# Substitutions in a nanobody against holo-[acyl-carrier-protein] synthase

The target is holo-[acyl-carrier-protein] synthase from Betaproteobacteria.

Target sequence: MIYGVGTDIIQIARVQGVMERTNGRFAEKVLGPDELAKYHARKARSEKRGLAFLSTRFAAKEAFSKAIGLGMRWPMTWRAMELMNLPSGEPTPICHGELAAWLAERGLSVRVSVSDEHDFAVAFAIAERAGGAASQPTAL

Starting nanobody, numbered sequentially along the chain: EVQLVESGGGQVETGGSLRLSCQASGSVDSVQQMAWFRQRPGKEREFVATIYIPFNHATYGSSVKGRFTISRDNAKSTVYLQMNSLKPEDTAVYYCYALGRGTQSWGQGTQVTVSS

Modelled complex:
């Protein structure tokens, strides 16, 4: 069952402007540890690749936040979700801390797709409430 | 469809340790996340720990962080909960949970009793 959907589009130049204004600290605010390592690896190959990666993750976190219905309100924070790639290349959200608890308690899973082209990065997220035989004990 | 069977529950004294196991069977390739929940006497079911299958990334509830460890054996489709420094308030029925693509499954639960 679809619980919610979210989309976000961002101009890469706007992300670049924030990076310049914050002397690069914006990436640390937005990216979790594993994402930040990937960002630096991409940036080492070119500034453009690093910036595109950061822009897709920024858009992904916005789209994800909309799909779960929280926006950027606790327990959803920028670093509470990391968008990682499976060996197949499929982007997969990994959630931490209270966000992971919040989603698990609600049976929510989220799929995210990202793309970047020239001047823009876009993300789309679908949150699903899991169905199935739930043998939940009653509170009695 | 995924079936879950918990084992390893029992009675232990305060400060003791137990290791719970959860074996998944059926459509296990669809599982992306496994977790442990517990229901203490007279309380609602609460989150204990989760592990994300693709990366073995673990997250814990605040009441068990530092005392409990979730882990997985990929080859056996089995998830473990190592419970150390057990307290009387850890007494509960512990449930295994699996979340996949649009589906979820619960185990029948295993009783853990921590005596004073």

All structures and binding outcomes here are computed predictions that only experiments could confirm.

1. What does H57L, in the binder's CDR2, do to predicted binding? It scores far below the starting design. His57 packs against the target's Ile94 and His96 and hydrogen-bonds to His96, whereas the leucine variant has no reliably modelled pose. Leucine's side chain cannot form hydrogen bonds, which suggests that this position needs a polar group.

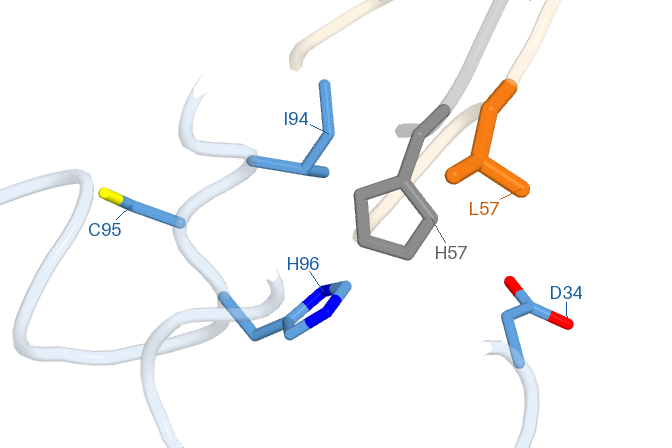
H57L near the target's Ile94, Cys95 and His96, with the old side chain in gray, the new one in orange and target residues in blue. The close-ups each come from a single predicted structure, whose polar contacts are dashed; the description keeps to bonds found in a majority of the models.

2. How does I53L, also in CDR2, compare? It scores about level with the starting design, which is kept. Neither isoleucine nor leucine makes lasting contact with the target, so this exchange of similar hydrophobic side chains probably matters little to the interface.

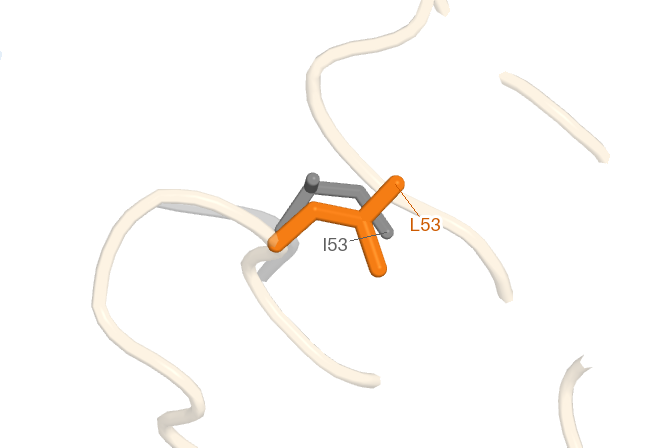
I53L, with no target residue close enough to be drawn.

3. What happens with T103S in CDR3? The result is essentially a tie, and the starting design stays. Threonine and serine both merely graze the target's Ala130 and Gly131, so the methyl group that is removed seems to contribute little.

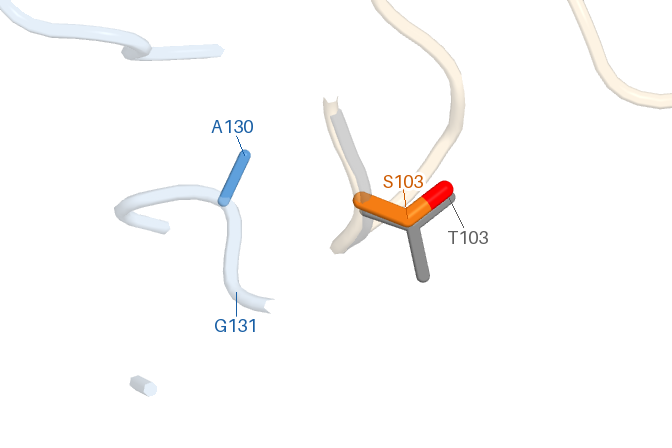
T103S beside the target's Ala130 and Gly131.

4. How does the design respond to Y52R in CDR2? This variant scores far below the starting design. Tyr52 rests against the target's Ile94 and Cys95, but with arginine no dependable pose emerges. A flexible, charged side chain is probably a poor replacement for an aromatic ring on this nonpolar patch.

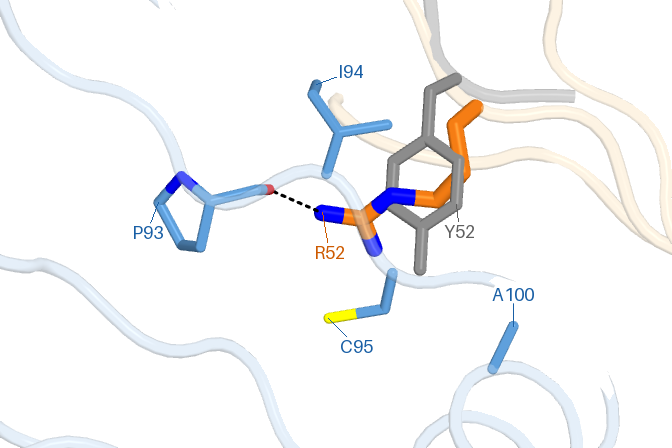
Y52R with the target's Pro93, Ile94, Cys95 and Ala100.

5. Where does P54A, in the same loop, land? It scores above the starting design and becomes the best design so far. Pro54 packs against the target's Leu86, which alanine only brushes. Meanwhile, the binder's Thr59 gains a hydrogen bond to the backbone of target Gly97, and binder Arg45 loses contact with target Gln136. Removing proline's rigid ring may let CDR2 settle more favorably.

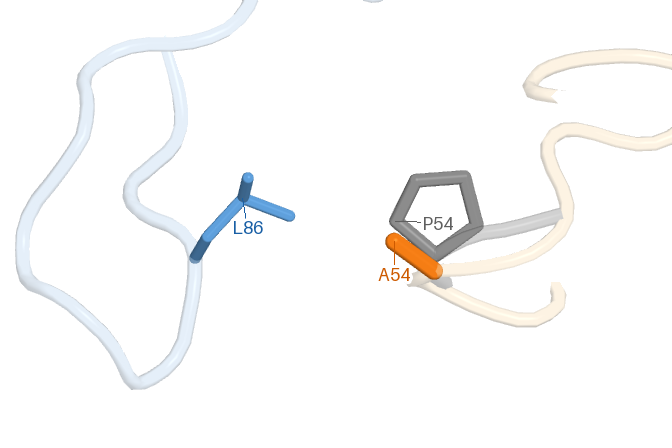
P54A next to the target's Leu86.

6. With Ala54 in place, what comes of L99G in CDR3? It scores far below the best design so far. Leu99 lies against the target's Ser109, while glycine holds no stable contact. The binder's Gly102 trades its backbone hydrogen bond with target Gly131 for one with target Ser109, and binder Thr59 loses its bond to target Gly97. The leucine likely helps anchor the loop.

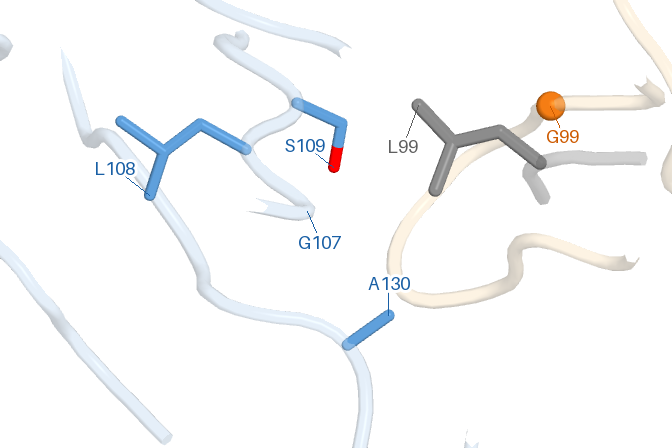
L99G with the target's Gly107, Leu108, Ser109 and Ala130.

7. What is the effect of Y97T, at the base of CDR3? Scoring above the best design so far, it is carried forward with Ala54. Tyr97 only skims the target's Ala104 and Gly107, and threonine makes no persistent contact. Elsewhere, binder Leu99 gains packing on target Gly107, and binder Thr59 on target Gly97 and Ala100, although other contacts go, including the hydrogen bond from binder Tyr52 to the backbone of target Cys95. Removing a bulky, little-used ring may let nearby residues sit closer to the target.

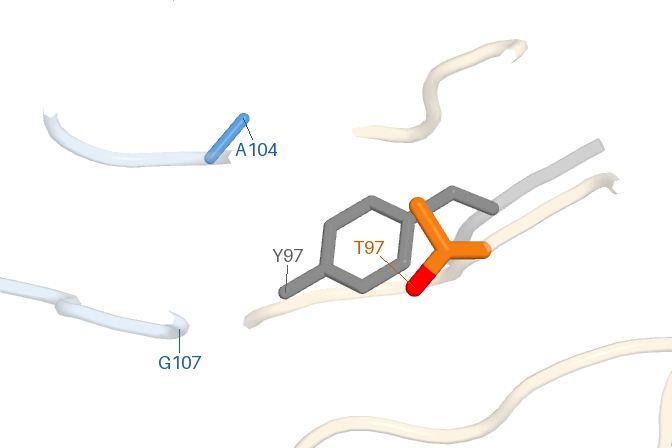
Y97T near the target's Ala104 and Gly107.

8. How does Q32E in CDR1 fare? It scores below the best design so far and is dropped. Gln32 lightly touches the target's Thr92, Ser109 and Val110, while glutamate forms a salt bridge with target Arg111. However, binder Leu99 loses its packing on target Leu108, and binder Gly102 its hydrogen bond to target Ser109. The salt bridge and the hydrogen bonds gained elsewhere apparently do not repay such losses.

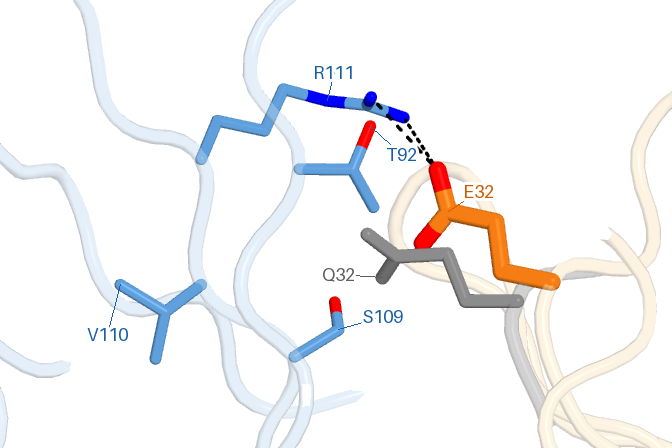
Q32E with the target's Thr92, Ser109, Val110 and Arg111.

9. What about H57S, back in CDR2? The serine variant scores above the best design so far and takes its place, keeping Ala54 and Thr97. Serine preserves the hydrogen bond to the target's His96 while giving up histidine's packing on that residue and on target Ile94. Binder Phe55 and Thr59 also lose some packing. Together with round 1, this suggests that the hydrogen bond matters more than bulk, though the contacts do not explain why serine does better than histidine.

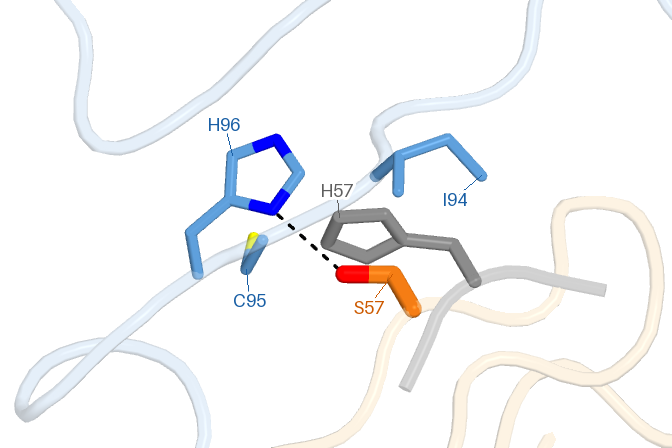
H57S beside the target's Ile94, Cys95 and His96.

10. How does T59Q, further along CDR2, turn out? It scores far below the best design so far. Like threonine, glutamine hydrogen-bonds to the backbone of target Gly97. It also reaches the target's His96 and Ala100, packing against both and hydrogen-bonding to the histidine. But binder Ser57 loses its bond to target His96, and binder Thr50 its contact with target Ala100, so the longer side chain seems to displace its neighbors.

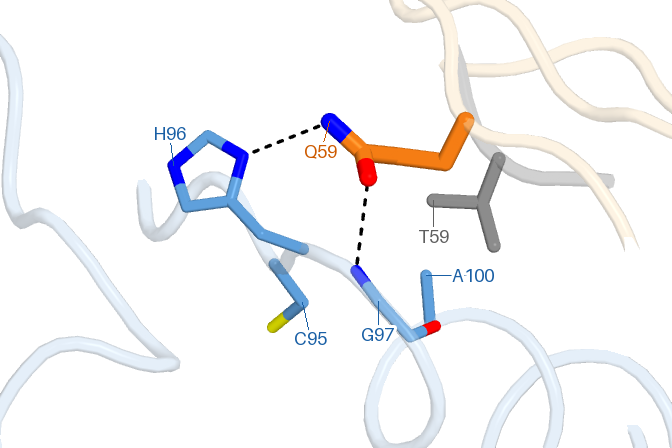
T59Q with the target's Cys95, His96, Gly97 and Ala100.

11. What follows from Q104S in CDR3? The design scores below the best design so far. Gln104 has only glancing contact with the target's Ala104, Gly107 and Ala130. Serine packs against target Ala130, and binder Trp106 gains contact with target Pro137, so the contacts offer no clear reason for the decline.

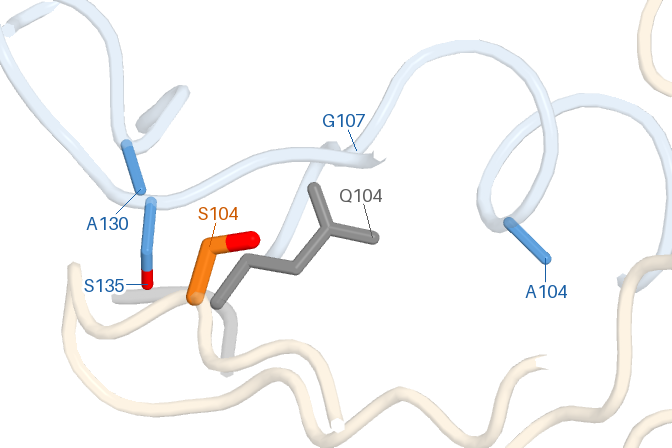
Q104S near the target's Ala104, Gly107, Ala130 and Ser135.

12. What does Q33R in CDR1 bring? It ends up scoring far below the best design so far. Gln33 sits loosely by the target's Ala100, Leu103, Ala104 and Leu108, while arginine packs against target Leu103 and hydrogen-bonds to the backbone of target Leu108. Binder Gln32 and Thr59 lose their hydrogen bonds to the backbones of target Val110 and Gly97, respectively. A long, charged side chain may crowd this largely nonpolar site.

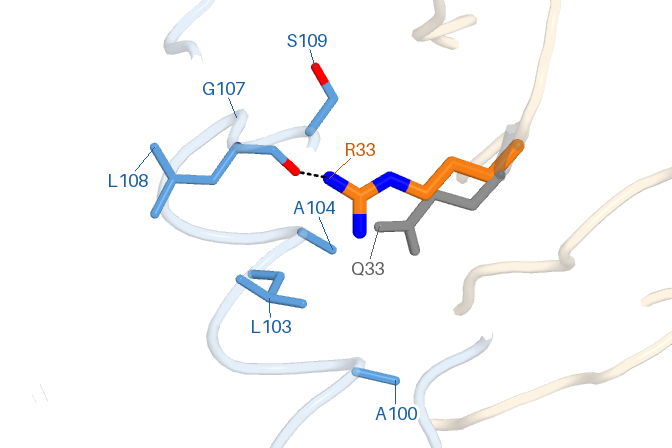
Q33R with the target's Ala100, Leu103, Ala104 and Leu108.

13. How does G102Y in CDR3 compare? It scores far below the best design so far. The backbone of Gly102 hydrogen-bonds to the target's Ser109, but that of tyrosine bonds to the backbone of target Gly131 instead. The binder shifts, losing the hydrogen bonds from its Gln32 to target Val110 and from its Ser57 to target His96. The loop may lack room for a side chain here, or need a backbone shape that favors glycine.

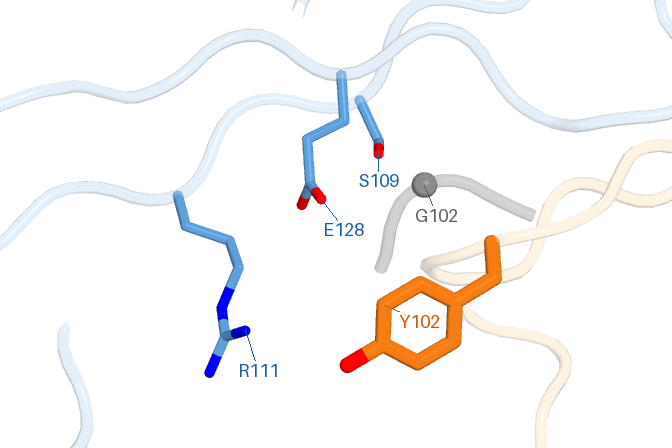
G102Y near the target's Ser109, Arg111 and Glu128.

14. What is the outcome of G100Y, in the same loop? This too scores far below the best design so far. Gly100 just grazes the target's Ser109, and tyrosine finds no lasting partner. The pose changes, pulling binder Leu99 off target Gly107 and binder Thr50 off target Ala100. This glycine probably matters more for the loop's shape than for direct contact.

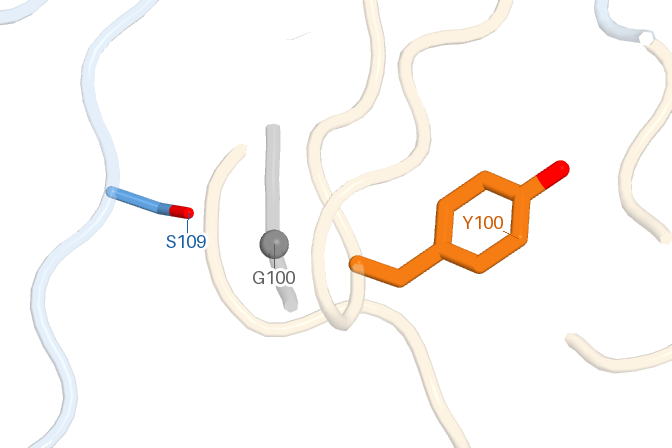
G100Y beside the target's Ser109.

15. Where does G102Q leave the design? It scores far below the best design so far. Glutamine packs against and hydrogen-bonds to the target's Glu128, replacing glycine's backbone bond to target Ser109. As in round 13, the binder moves, and its Gln32 and Ser57 lose their hydrogen bonds. The difficulty therefore seems to extend beyond aromatic side chains.

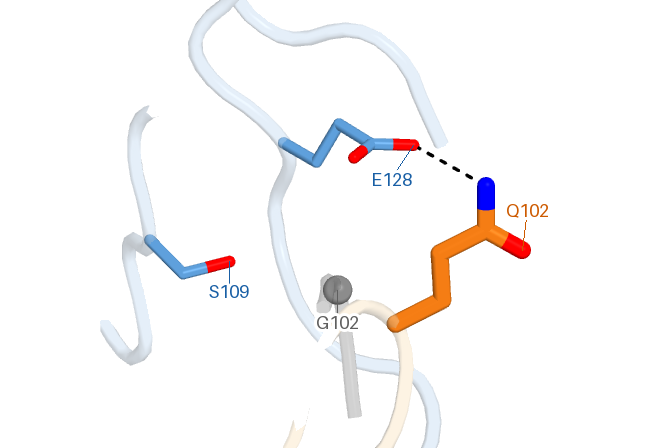
G102Q with the target's Ser109 and Glu128.

16. How does L99P in CDR3 fare? The proline variant scores far below the best design so far. Leu99 now packs against the target's Gly107 and Leu108, whereas proline keeps no firm contact. The binder repositions, again losing the hydrogen bonds of its Gln32 and Ser57. Neither glycine nor proline has leucine's reach, which suggests that its side chain helps hold CDR3 on the target.

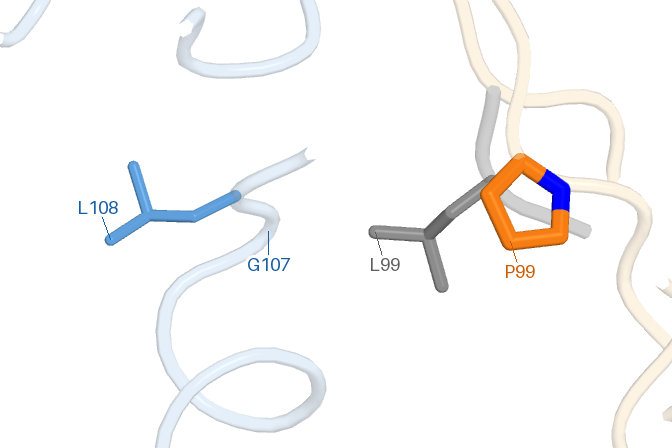
L99P near the target's Gly107 and Leu108.

17. What does G102F do? It scores far below the best design so far. Where glycine offers a backbone hydrogen bond to the target's Ser109, phenylalanine yields no trustworthy pose. Like tyrosine and glutamine, it may be too large or restrict the loop's backbone too much.

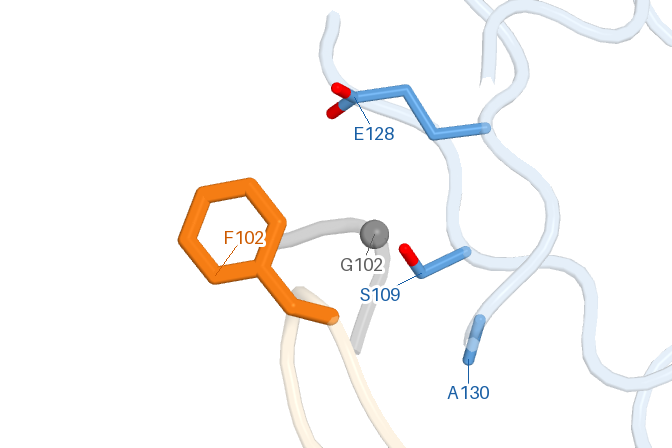
G102F with the target's Ser109, Glu128 and Ala130.

The best design overall is that of round 9, P54A+H57S+Y97T. It scores far above the starting design in predicted binding, and its interface is modelled with confidence.

Final sequence: EVQLVESGGGQVETGGSLRLSCQASGSVDSVQQMAWFRQRPGKEREFVATIYIAFNSATYGSSVKGRFTISRDNAKSTVYLQMNSLKPEDTAVYYCTALGRGTQSWGQGTQVTVSS

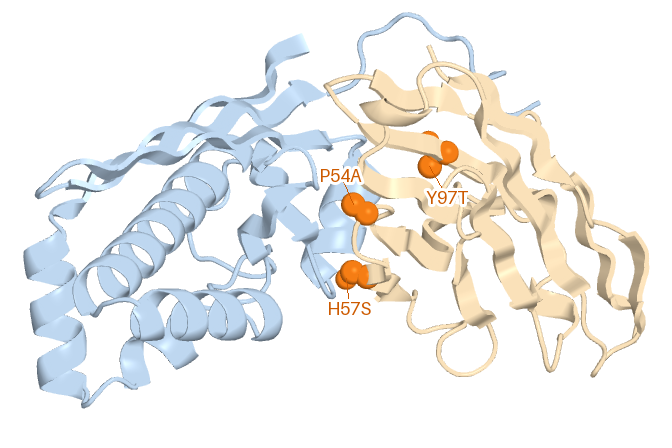
The final complex, with the target in pale blue, the binder in pale orange and the side chains that differ from the start as orange spheres.

For this target, the predictions favor aromatic packing supported by short polar side chains. In CDR2, Tyr52 covers the target's Ile94 and Cys95, and Phe55 covers its Met84 and Ile94. The binder's Phe37 and Phe47 lie along the target helix at Ala101, Ala104 and Glu105, with binder Thr50 on target Ala100, though of these packing residues only Tyr52 is tested by substitution. Binder Ser57 and Thr59 supply hydrogen bonds to target His96 and Gly97, and a neutral Gln32 bonds to the backbone of target Val110. CDR3 does best with leucine at 99, against target Gly107 and Leu108, and glycine at 100 and 102, with the backbones of binder Arg101 and Gly102 bonding to target Ser109. Smaller residues are favored at binder positions 54 and 97.

The predictions disfavor a nonpolar residue at binder position 57, charge at 32, 33 or 52, a longer side chain at 59, serine at 104, loss of Leu99 and large replacements for the CDR3 glycines. They also argue against adding a salt bridge or hydrogen bond when it displaces the contacts that already hold the binder in place.